Shaping a nanobody against an actinomycete head-to-tail stopper

A tryptophan on a helix near the N-terminus is the landmark of this site on the head-to-tail stopper from Actinomycetes. Around it lie more aromatic side chains, some on strands and one on a loop, along with a lysine and an arginine. The binder is a nanobody of 113 residues.

Target sequence, which may be one domain of the protein: MTEPLPGWCTPHSVTVEMHEGAGAYGDTYSAPVALACWRKETRQLVRDKNGDEVVSEAQLRLRPDEEGRDVEALFVPDSRVTLDSGRITYVIGAGRRDGLGFWDHVEVTLQ

Starting nanobody: QVQLQESGGGLVQAGGSLRLSCAASGNSDDLYLLGWYRQAPGKEREFVAAINNEGRTAYADSVKGRFTISRDNAKNTVYLQMNSLKPEDTAVYYCASIFDGYWGQGTQVTVSS

The two are predicted to dock like this:
């Protein structure tokens, strides 16, 4: 049985604004949601929503459920993420990981 | 890339003690959360203990009070002190970098009754 990632493994924070679409006056986003995370700022080759290989400059790991929310669902591609440094970036993709069969979490790749 | 090398396994009598070591190298972010897993013959690999770079720990219920995980960040080495060993602790013990899914090659621990 996997357990969710413990809170002491998420010492950082981010704010995510879920991408809702493009309108006549540019992209629209949801209200911001603050989440605890582990933030790693490394360069990593990943595939974007179109299957193209792109460079991710930062990655997040988050608990999969936060106050009853499905955390992965907040990180649809192109969602806007503000890091605790103040840097604004955008989601490339998100997925579930099982922490080597024990600690369930969400991994998010950011621009 | 992460490299993990376990040592310290062996044969020990029930009730005895053994200390495992794991030498780790790699990017410091990939070494944030390190731990020990074990796999007995015919069973799935199971979690034993974990430690982050600030010394916070977690243990499987089956080992709480008997096993202690620690790390020396200056040496990039993680330890598992195993006391009050039981035959059911017999397994190959693996060091792991938990977030990024790196494993060591494993070290055999055999506890005889």
């Amino acid at each position: 049985m996997t357990e969710p990632l413990p809170g002491w493994c998420t010492p950082h924070s981010v704010t995510v604004e879920m991408h809702e679409g493009a309108g006549a006056y540019g992209d629209t986003y949801s209200a911001p949601v603050a989440l605890a995370c582990w933030r790693k700022e490394t360069r990593q080759l990943v595939r974007d929503k179109n299957g193209d290989e792109v460079v991710s400059e930062a990655q997040l790991r988050l608990r999969p459920d936060e106050e009853g929310r499905d955390v992965e669902a907040l990180f649809v591609p192109d969602s806007r993420v503000t890091l605790d440094s103040g840097r604004i970036t955008y989601v490339i993709g998100a997925g579930r990981r099982d922490g080597l069969g024990f600690w369930d979490h969400v991994e998010v790749t950011l621009q | 890339q992460v490299q993990l090398q376990e040592s310290g396994g062996g044969l020990v009598q029930a009730g005895g003690s053994l200390r495992l070591s794991c030498a780790a190298s790699g990017n410091s972010d990939d070494l944030y959360l390190l731990g020990w897993y074990r796999q007995a013959p015919g069973k799935e690999r199971e979690f034993v203990a974990a430690i982050n770079n600030e010394g916070r720990t977690a243990y499987a219920d089956s080992v709480k009070g008997r096993f202690t995980i620690s790390r020396d960040n200056a040496k990039n080495t993680v330890y598992l002190q195993m006391n009050s060993l039981k035959p059911e602790d017999t397994a190959v013990y693996y060091c792991a970098s938990i977030f990024d899914g790196y494993w060591g090659q494993g070290t055999q621990v055999t506890v005889s009754s």

Every structure and outcome here is computed, so each verdict comes from a prediction and none from an assay. Residues are numbered sequentially along each chain, without an antibody numbering scheme.

The landmark is target W8. In the starting model, binder L33 in CDR1 and N52, R56 and A58 in CDR2 lie against it. Binder D29, Y32 and F99 meet target W38, while binder D30 and D100 pair with the positive charge of target K40, and D100 also with target R61. Framework residues of the binder cover the target loop that carries L100 and F102.

Each variant is made from the working design, meaning the best one so far, and is compared with it. Replacements always refer to the binder.

1. Q: What does D100->P do in CDR3? A: It underperforms the starting design in silico. Binder D100 forms salt bridges with target K40 and R61, whereas the proline variant yields no reliable model of the complex. Proline removes the charge, lacks a backbone NH and restricts the shape of the loop. Any of these could be responsible, so this variant alone does not show that the salt bridges are needed. The starting design remains the working design.

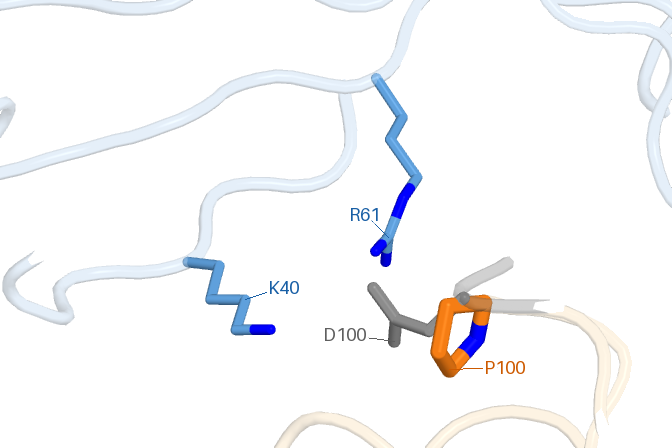
The D100->P replacement near target K40 and R61, with the old side chain in gray, the new one in orange and target residues in blue. The close-ups each come from a single predicted structure, whose polar contacts are dashed; the text goes by what most predictions agree on, which may be fewer bonds.

2. Q: How does N27->S + A50->T + N52->S fare, spanning CDR1 and CDR2? A: The combination underperforms in silico and is set aside. Beforehand, binder N27 only grazes target T42, A50 rests on target W103, and N52 lies against target W8. Afterwards the nanobody cannot be placed with confidence. A branched threonine might crowd the tryptophan that alanine fits beside, and serine might be too short to stand in for N52, but the three replacements cannot be judged separately.

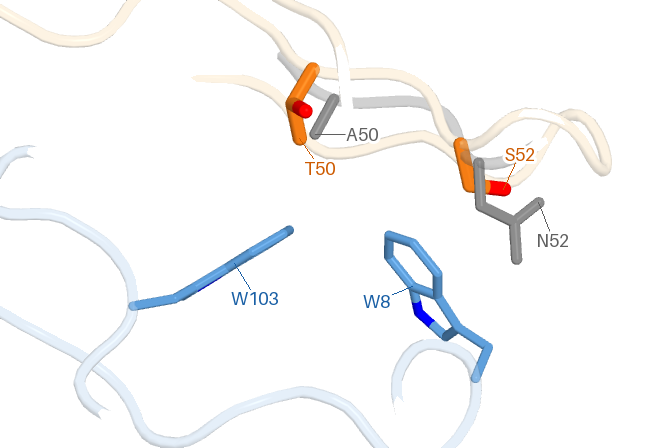
A50->T and N52->S, shown with target W8 and W103.

3. Q: What follows from T57->V in CDR2? A: In silico, the variant is level with the working design. Valine has nearly the shape of threonine, with a methyl in place of the hydroxyl, and both only brush target W8. Neighbouring binder A58 loses its packing on W8 at no evident cost. The hydroxyl appears to add little to this interface, and T57 stays.

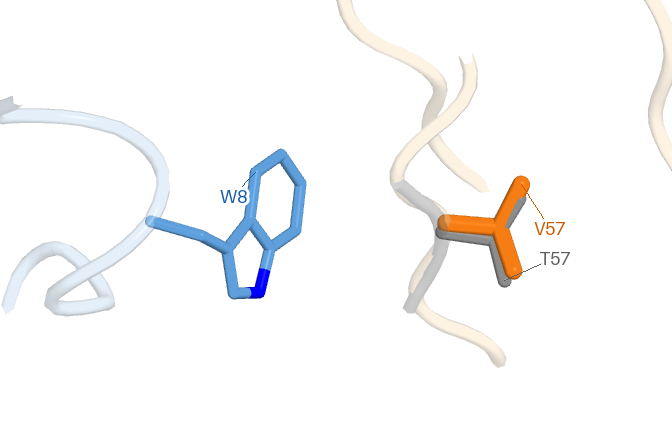
T57->V beside target W8.

4. Q: What is the effect of Y102->F at the end of CDR3? A: The two designs perform about equally in silico. Binder Y102 makes only glancing contact with target L100, and phenylalanine has no consistent contact with the target at all. The position lies at the margin of the interface, which probably explains why removing its hydroxyl matters so little. The working design keeps tyrosine.

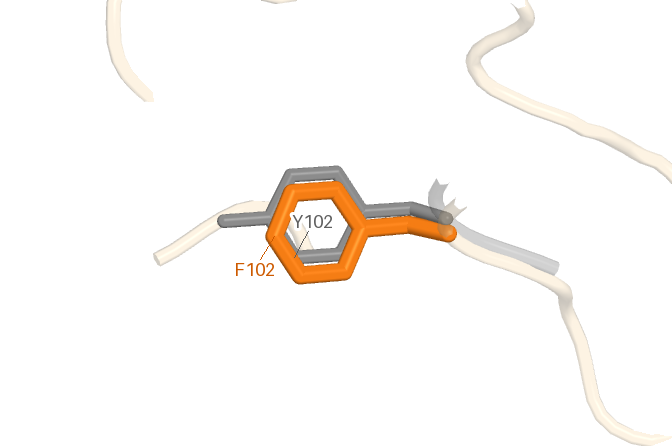
Y102->F, with no target residue near enough to be drawn.

5. Q: How does the design respond to F99->L in CDR3? A: This variant outperforms the working design in silico. Binder F99 packs against target L5, W38, R61 and H105, and makes a backbone hydrogen bond to R61. Leucine keeps that bond and the packing on R61 and H105, while giving up L5 and W38. Elsewhere, binder D29 and N52 gain hydrogen bonds to the backbone of target E41 and W8 respectively, and binder Y32 settles against target C9. Binder F47 and I98 lose their packing on target W103. A plausible reading is that the smaller, still hydrophobic side chain lets the other loops seat better. L99 is carried forward.

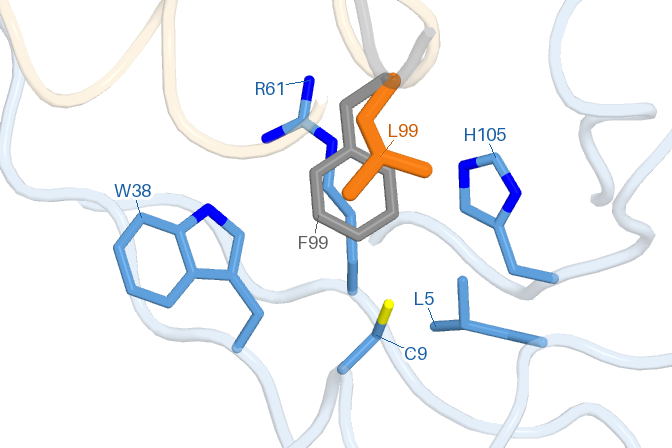
F99->L among target L5, C9, W38, R61 and H105.

6. Q: What comes of D29->E + R56->N + D100->S, one replacement in each CDR? A: Together they outperform the working design in silico. Binder D29 lies against target W38 and K40 and bonds to the backbone of target E41. E29 instead centres on W38, with packing and a backbone hydrogen bond. Binder N56 rests on target W8, as the arginine did. Binder S100 trades the salt bridges to target K40 and R61 for packing on W38. Binder L99 also reaches W38, while binder Y32 leaves it, and the binder's framework W103 comes away from target L100. No single replacement can take the credit, but the salt bridges from position 100 are evidently dispensable in this combination. All three enter the working design.

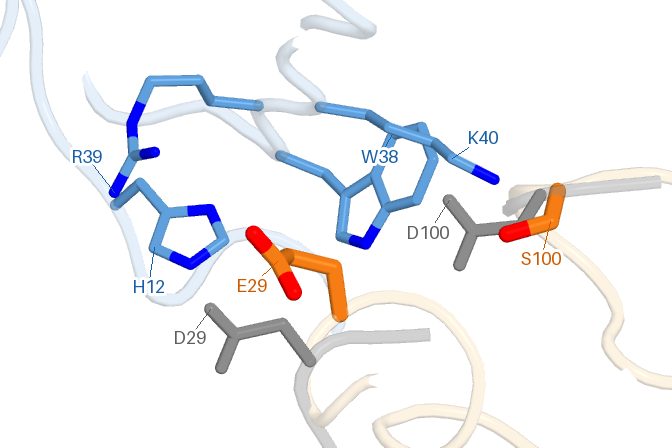
D29->E and D100->S near target H12, W38, R39 and K40, with the old binder laid onto the new pose.

7. Q: In this new setting, what does L99->F do in CDR3? A: Returning to phenylalanine underperforms in silico. The ring keeps leucine's contacts with target C9, W38 and R61, including the backbone hydrogen bond, and adds target L5 and L100. Binder Y32 regains W38 as binder S100 loses it. Touching more of the target does not make a better design here. Leucine is now preferred over phenylalanine in two backgrounds, which suggests that the ring fits this space less comfortably. L99 stays.

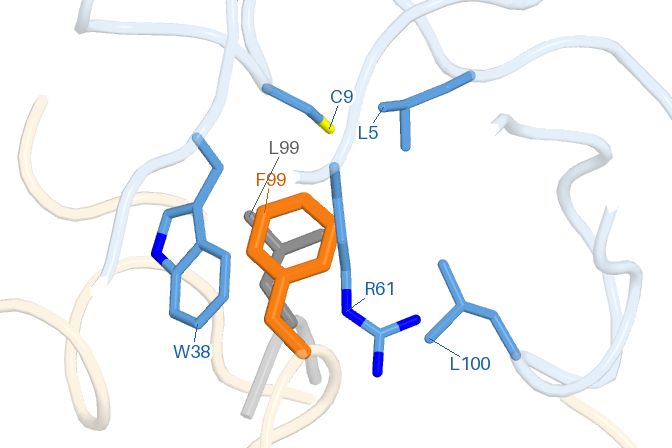
L99->F with target L5, C9, W38, R61 and L100.

8. Q: What happens with T57->L in CDR2? A: There is no real difference in silico. Leucine is larger and more hydrophobic than threonine, yet it too only skims target W8. As with valine, the extra hydrophobic surface seems to find nothing useful to cover, so the working design is unchanged.

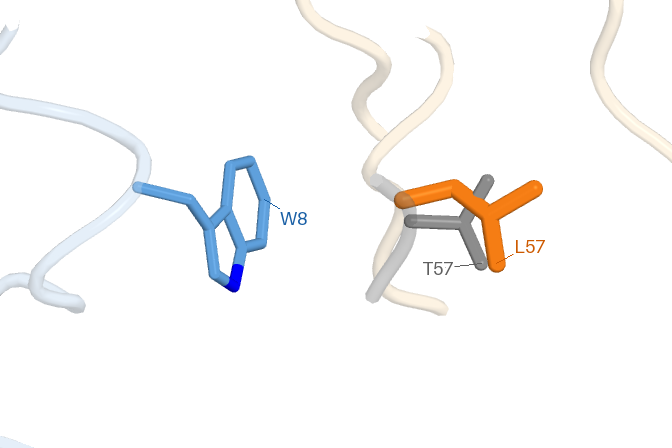
T57->L next to target W8.

9. Q: How does Y32->F + N52->H + N53->T perform across CDR1 and CDR2? A: It underperforms by a wide margin in silico. In the working design, binder Y32 and N52 both hydrogen-bond to the backbone of target W8, and Y32 also packs against target C9 and P11. F32 has no hydroxyl and is left grazing target W38. H52 still lies on W8 but makes no hydrogen bond, and position 53 has no lasting contact either way. Binder E29 and S100 also lose their hold on W38, while binder Y37 and I98 gain packing on target L100 and W103 respectively. Losing the bonds to the W8 backbone is a likely cause, although the blame cannot be divided among the replacements. None is kept.

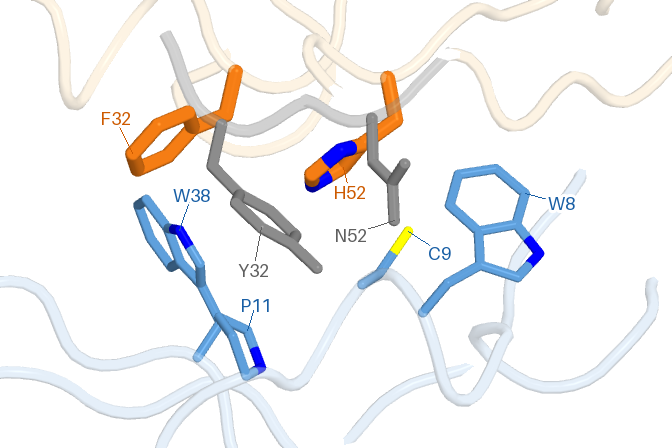
Y32->F and N52->H around target W8, C9, P11 and W38.

10. Q: What is the result of L99->P in CDR3? A: Proline underperforms heavily in silico. Binder L99 packs against target C9, W38 and R61 and makes a backbone hydrogen bond to R61, but with proline no dependable binding arrangement emerges. Proline cannot donate a backbone hydrogen bond and has little of leucine's reach, so it probably disturbs both the path of the loop and its packing. Leucine remains.

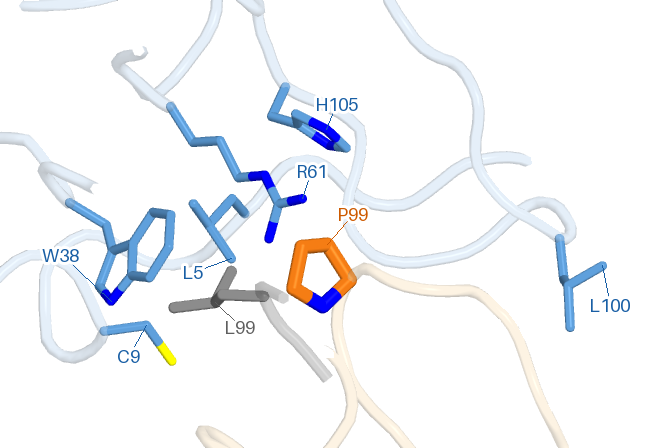
L99->P in the vicinity of target L5, C9, W38, R61, L100 and H105.

11. Q: What does E29->D change in CDR1? A: The variant matches the working design in silico, or nearly so. Aspartate keeps the backbone hydrogen bond to target W38, loses the packing on that residue, and adds a hydrogen bond to target H12. Either acid seems to serve. This also suggests that the gain in variant 6 owes more to R56->N, D100->S or both than to D29->E. The working design retains E29.

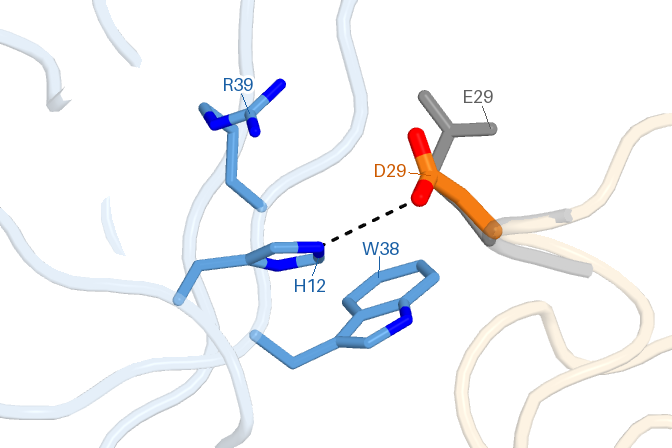
E29->D beside target H12, W38 and R39.

12. Q: How does L33->M fare in CDR1? A: In silico it underperforms severely. Methionine packs against the same target residues as leucine, namely W8, C9 and W103, and the only loss seen is the contact between binder S100 and target W38. The contacts do not explain so large a drop. Compact, branched leucine may simply fit between the tryptophans better than a long, flexible side chain does. L33 is kept.

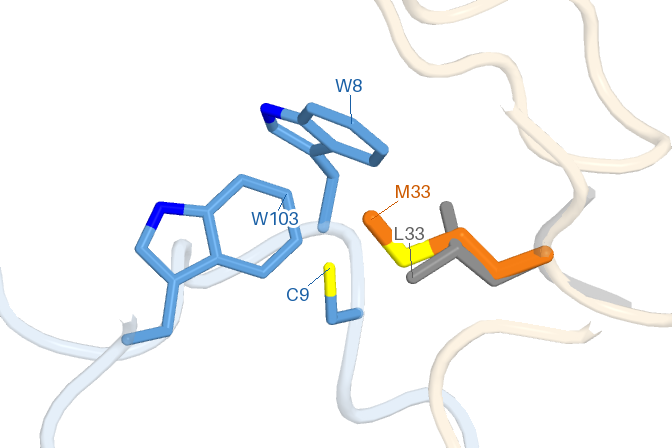
L33->M with target W8, C9 and W103.

13. Q: What follows from Y32->E in CDR1? A: The variant greatly underperforms in silico, and the nanobody shifts on the target. Binder Y32 bonds to the backbone of target W8 and packs against target C9 and P11. Glutamate abandons these for packing on target W38 and salt bridges with target K40 and R61. Binder E29, Y37 and N52 lose their hydrogen bonds to target W38, L100 and W8 respectively. New framework packing, binder Y37 on target F102 and binder W103 on target L100, does not make up for this. The charge pairs appear to come at the price of a better-anchored position, and Y32 stays.

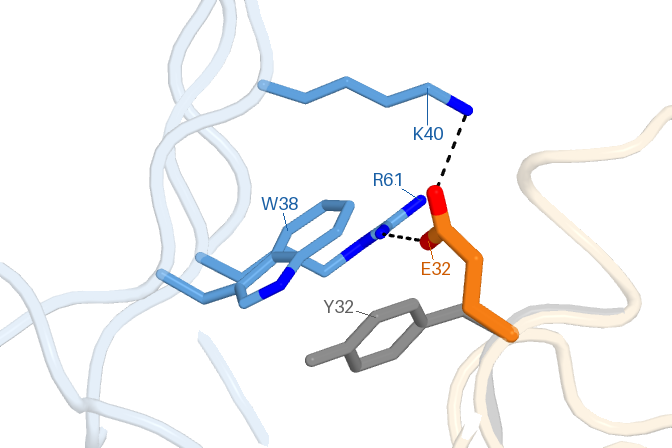
Y32->E near target W38, K40 and R61, with the old binder laid onto the new pose.

14. Q: What is the effect of S100->P in CDR3? A: It strongly underperforms the working design in silico. Binder S100 rests against target W38, whereas proline only brushes target R61, although binder I98 gains packing on target W103. Proline has now done worse than both aspartate and serine here. Since serine has no charge to lose, the constraint that proline puts on the backbone is the likelier common cause. Serine is retained.

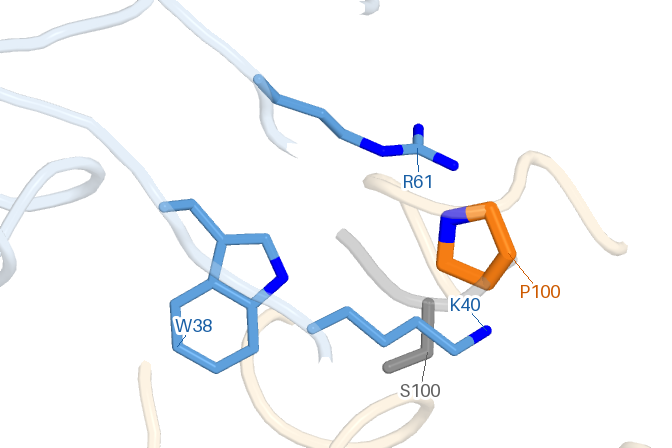
S100->P alongside target W38, K40 and R61.

15. Q: What comes of A58->R in CDR2? A: Arginine outperforms alanine in silico. Binder A58 packs only against target W8. R58 keeps that contact, extends over target F102 and W103, and forms a salt bridge with target E3. Arginine suits such a spot because its long chain and flat guanidinium group can lie against aromatic rings while its charge meets a carboxylate. Binder Y37 also gains packing on target L100 and G101, and binder L99 on target L5, while binder L33 lets go of target W103. As the sole replacement, R58 accounts for the gain, and it joins the working design.

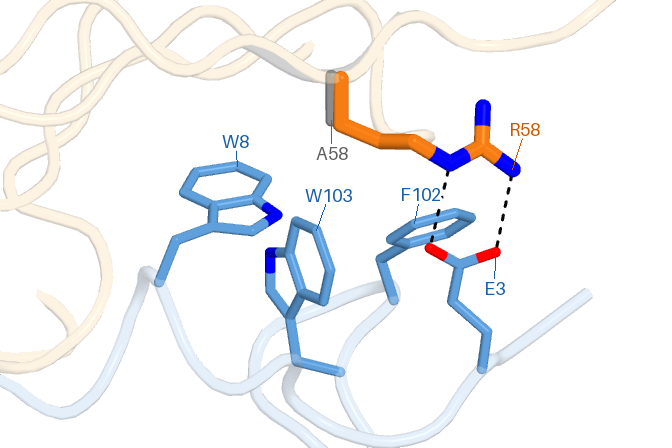
A58->R among target E3, W8, F102 and W103.

16. Q: How does the design respond to L99->H in CDR3? A: Histidine underperforms in silico. Like leucine, it packs against target L5, W38 and R61 and keeps the backbone hydrogen bond to R61, and it adds a hydrogen bond to the backbone of target C9. Binder A50 and I98 gain packing on target W103, and I98 on target L100 too, while binder E29 loses target K40. These contacts do not readily account for the decline. Taken with phenylalanine, the result suggests that a flat ring suits this position less well than leucine, which stays.

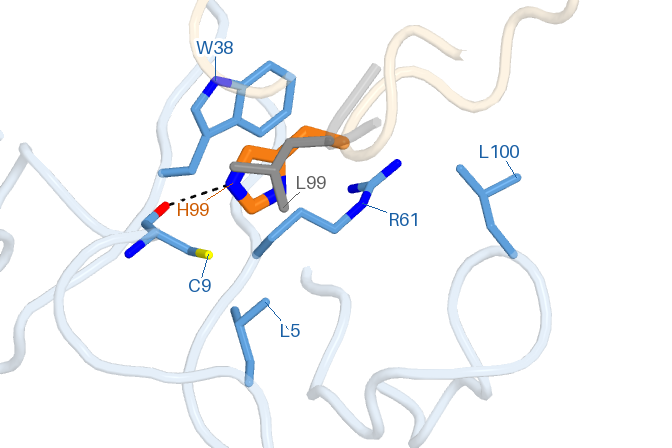
L99->H with target L5, C9, W38, R61 and L100.

17. Q: What happens with T57->W + L99->I + S100->K in CDR2 and CDR3? A: The set underperforms by a long way in silico and is dropped. In the working design, binder L99 is well seated against target L5, W38 and R61, while binder T57 skims target W8 and binder S100 skims target W38 and K40. The variant gives no trustworthy model of the complex. Lysine would bring positive charge close to target K40 and R61, isoleucine branches nearer the backbone than leucine, and tryptophan is far bulkier than the residues tolerated at 57. Each is a possible cause, and none is isolated.

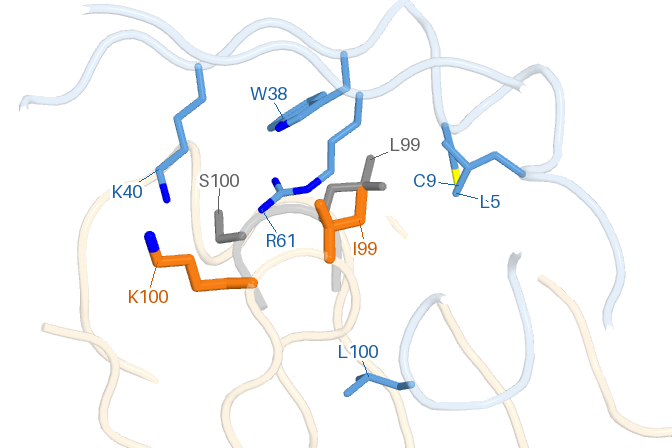
L99->I and S100->K near target L5, C9, W38, K40, R61 and L100.

18. Q: What is the result of L33->T + N52->D + I98->F, touching all three CDRs? A: This variant underperforms drastically in silico, so the working design stands. Beforehand, binder L33 packs against target W8 and C9, binder N52 lies on W8 and bonds to its backbone, and binder I98 lightly touches target L100 and W103. Afterwards the predicted placement is too uncertain to read. Threonine offers less hydrophobic surface, aspartate lacks asparagine's side-chain hydrogen bond donor, and phenylalanine adds bulk. Damage around W8 is a reasonable guess, but the individual effects are unknown.

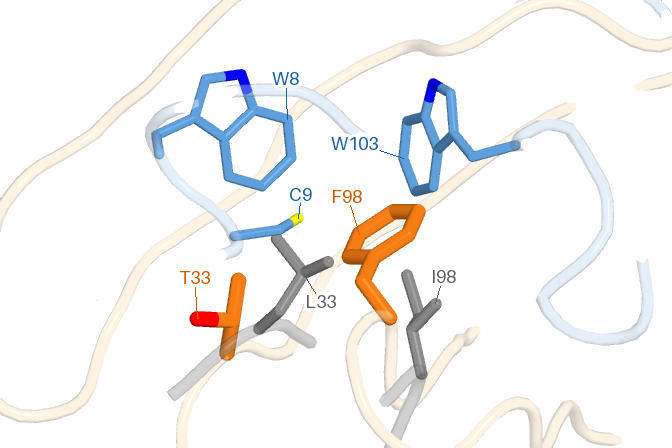
I98->F and L33->T, shown with target W8, C9 and W103.

19. Q: With R58 now present, what does L33->M do in CDR1? A: It underperforms in silico, though less severely than in variant 12. Methionine keeps leucine's packing on target W8 and C9 and also reaches target W103, while binder R58 loses its contact with target F102. That loss may contribute, but it cannot explain the earlier result, obtained without R58. A poorer fit of methionine's shape would be consistent with both. L33 stays.

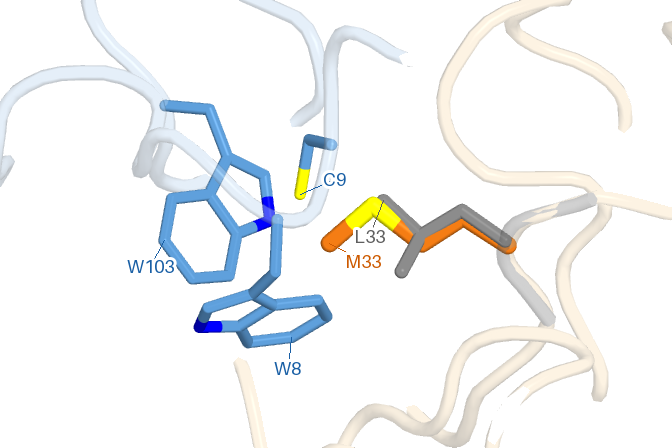
L33->M in the R58 background, with target W8, C9 and W103.

The best design overall is variant 15, which carries D29->E + R56->N + A58->R + F99->L + D100->S. It far outperforms the starting nanobody in silico, and its interface is predicted with confidence.

Final nanobody: QVQLQESGGGLVQAGGSLRLSCAASGNSEDLYLLGWYRQAPGKEREFVAAINNEGNTRYADSVKGRFTISRDNAKNTVYLQMNSLKPEDTAVYYCASILSGYWGQGTQVTVSS

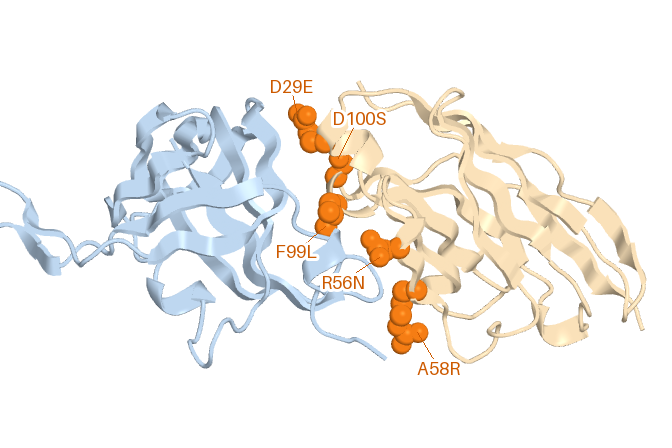
The whole final complex, with the target in pale blue, the binder in pale orange and the side chains that differ from the start as orange spheres.

What does this target want from a binder? The predictions favor one that surrounds target W8 and bonds to its backbone. Binder Y32 and N52 supply those hydrogen bonds, leucine at 33 packs against W8 and C9, and N56 adds further cover. The case for N52 is less direct, because it is only ever replaced together with other residues. At 58 they favor arginine, which spans target W8, F102 and W103 and pairs with target E3.

On the strand side of the site, the predictions favor leucine at binder position 99, packed against target L5, W38 and R61 and with its backbone bonded to R61. Serine works at 100, and either acid at 29 keeps a backbone bond to target W38. Binder D30 pairs with target K40, framework Y37 holds the target loop at L100 and G101, and framework F47 covers target F102 and W103, though these three binder residues are untested. Modest changes at binder positions 57 and 102 make little difference.

The predictions argue against proline at binder positions 99 and 100, phenylalanine or histidine at 99, methionine at 33 and glutamate at 32. Extra contacts or new salt bridges to target K40 and R61 do not by themselves improve predicted binding. The models favor side chains that fit closely and leave the hydrogen bonds to the target backbone intact.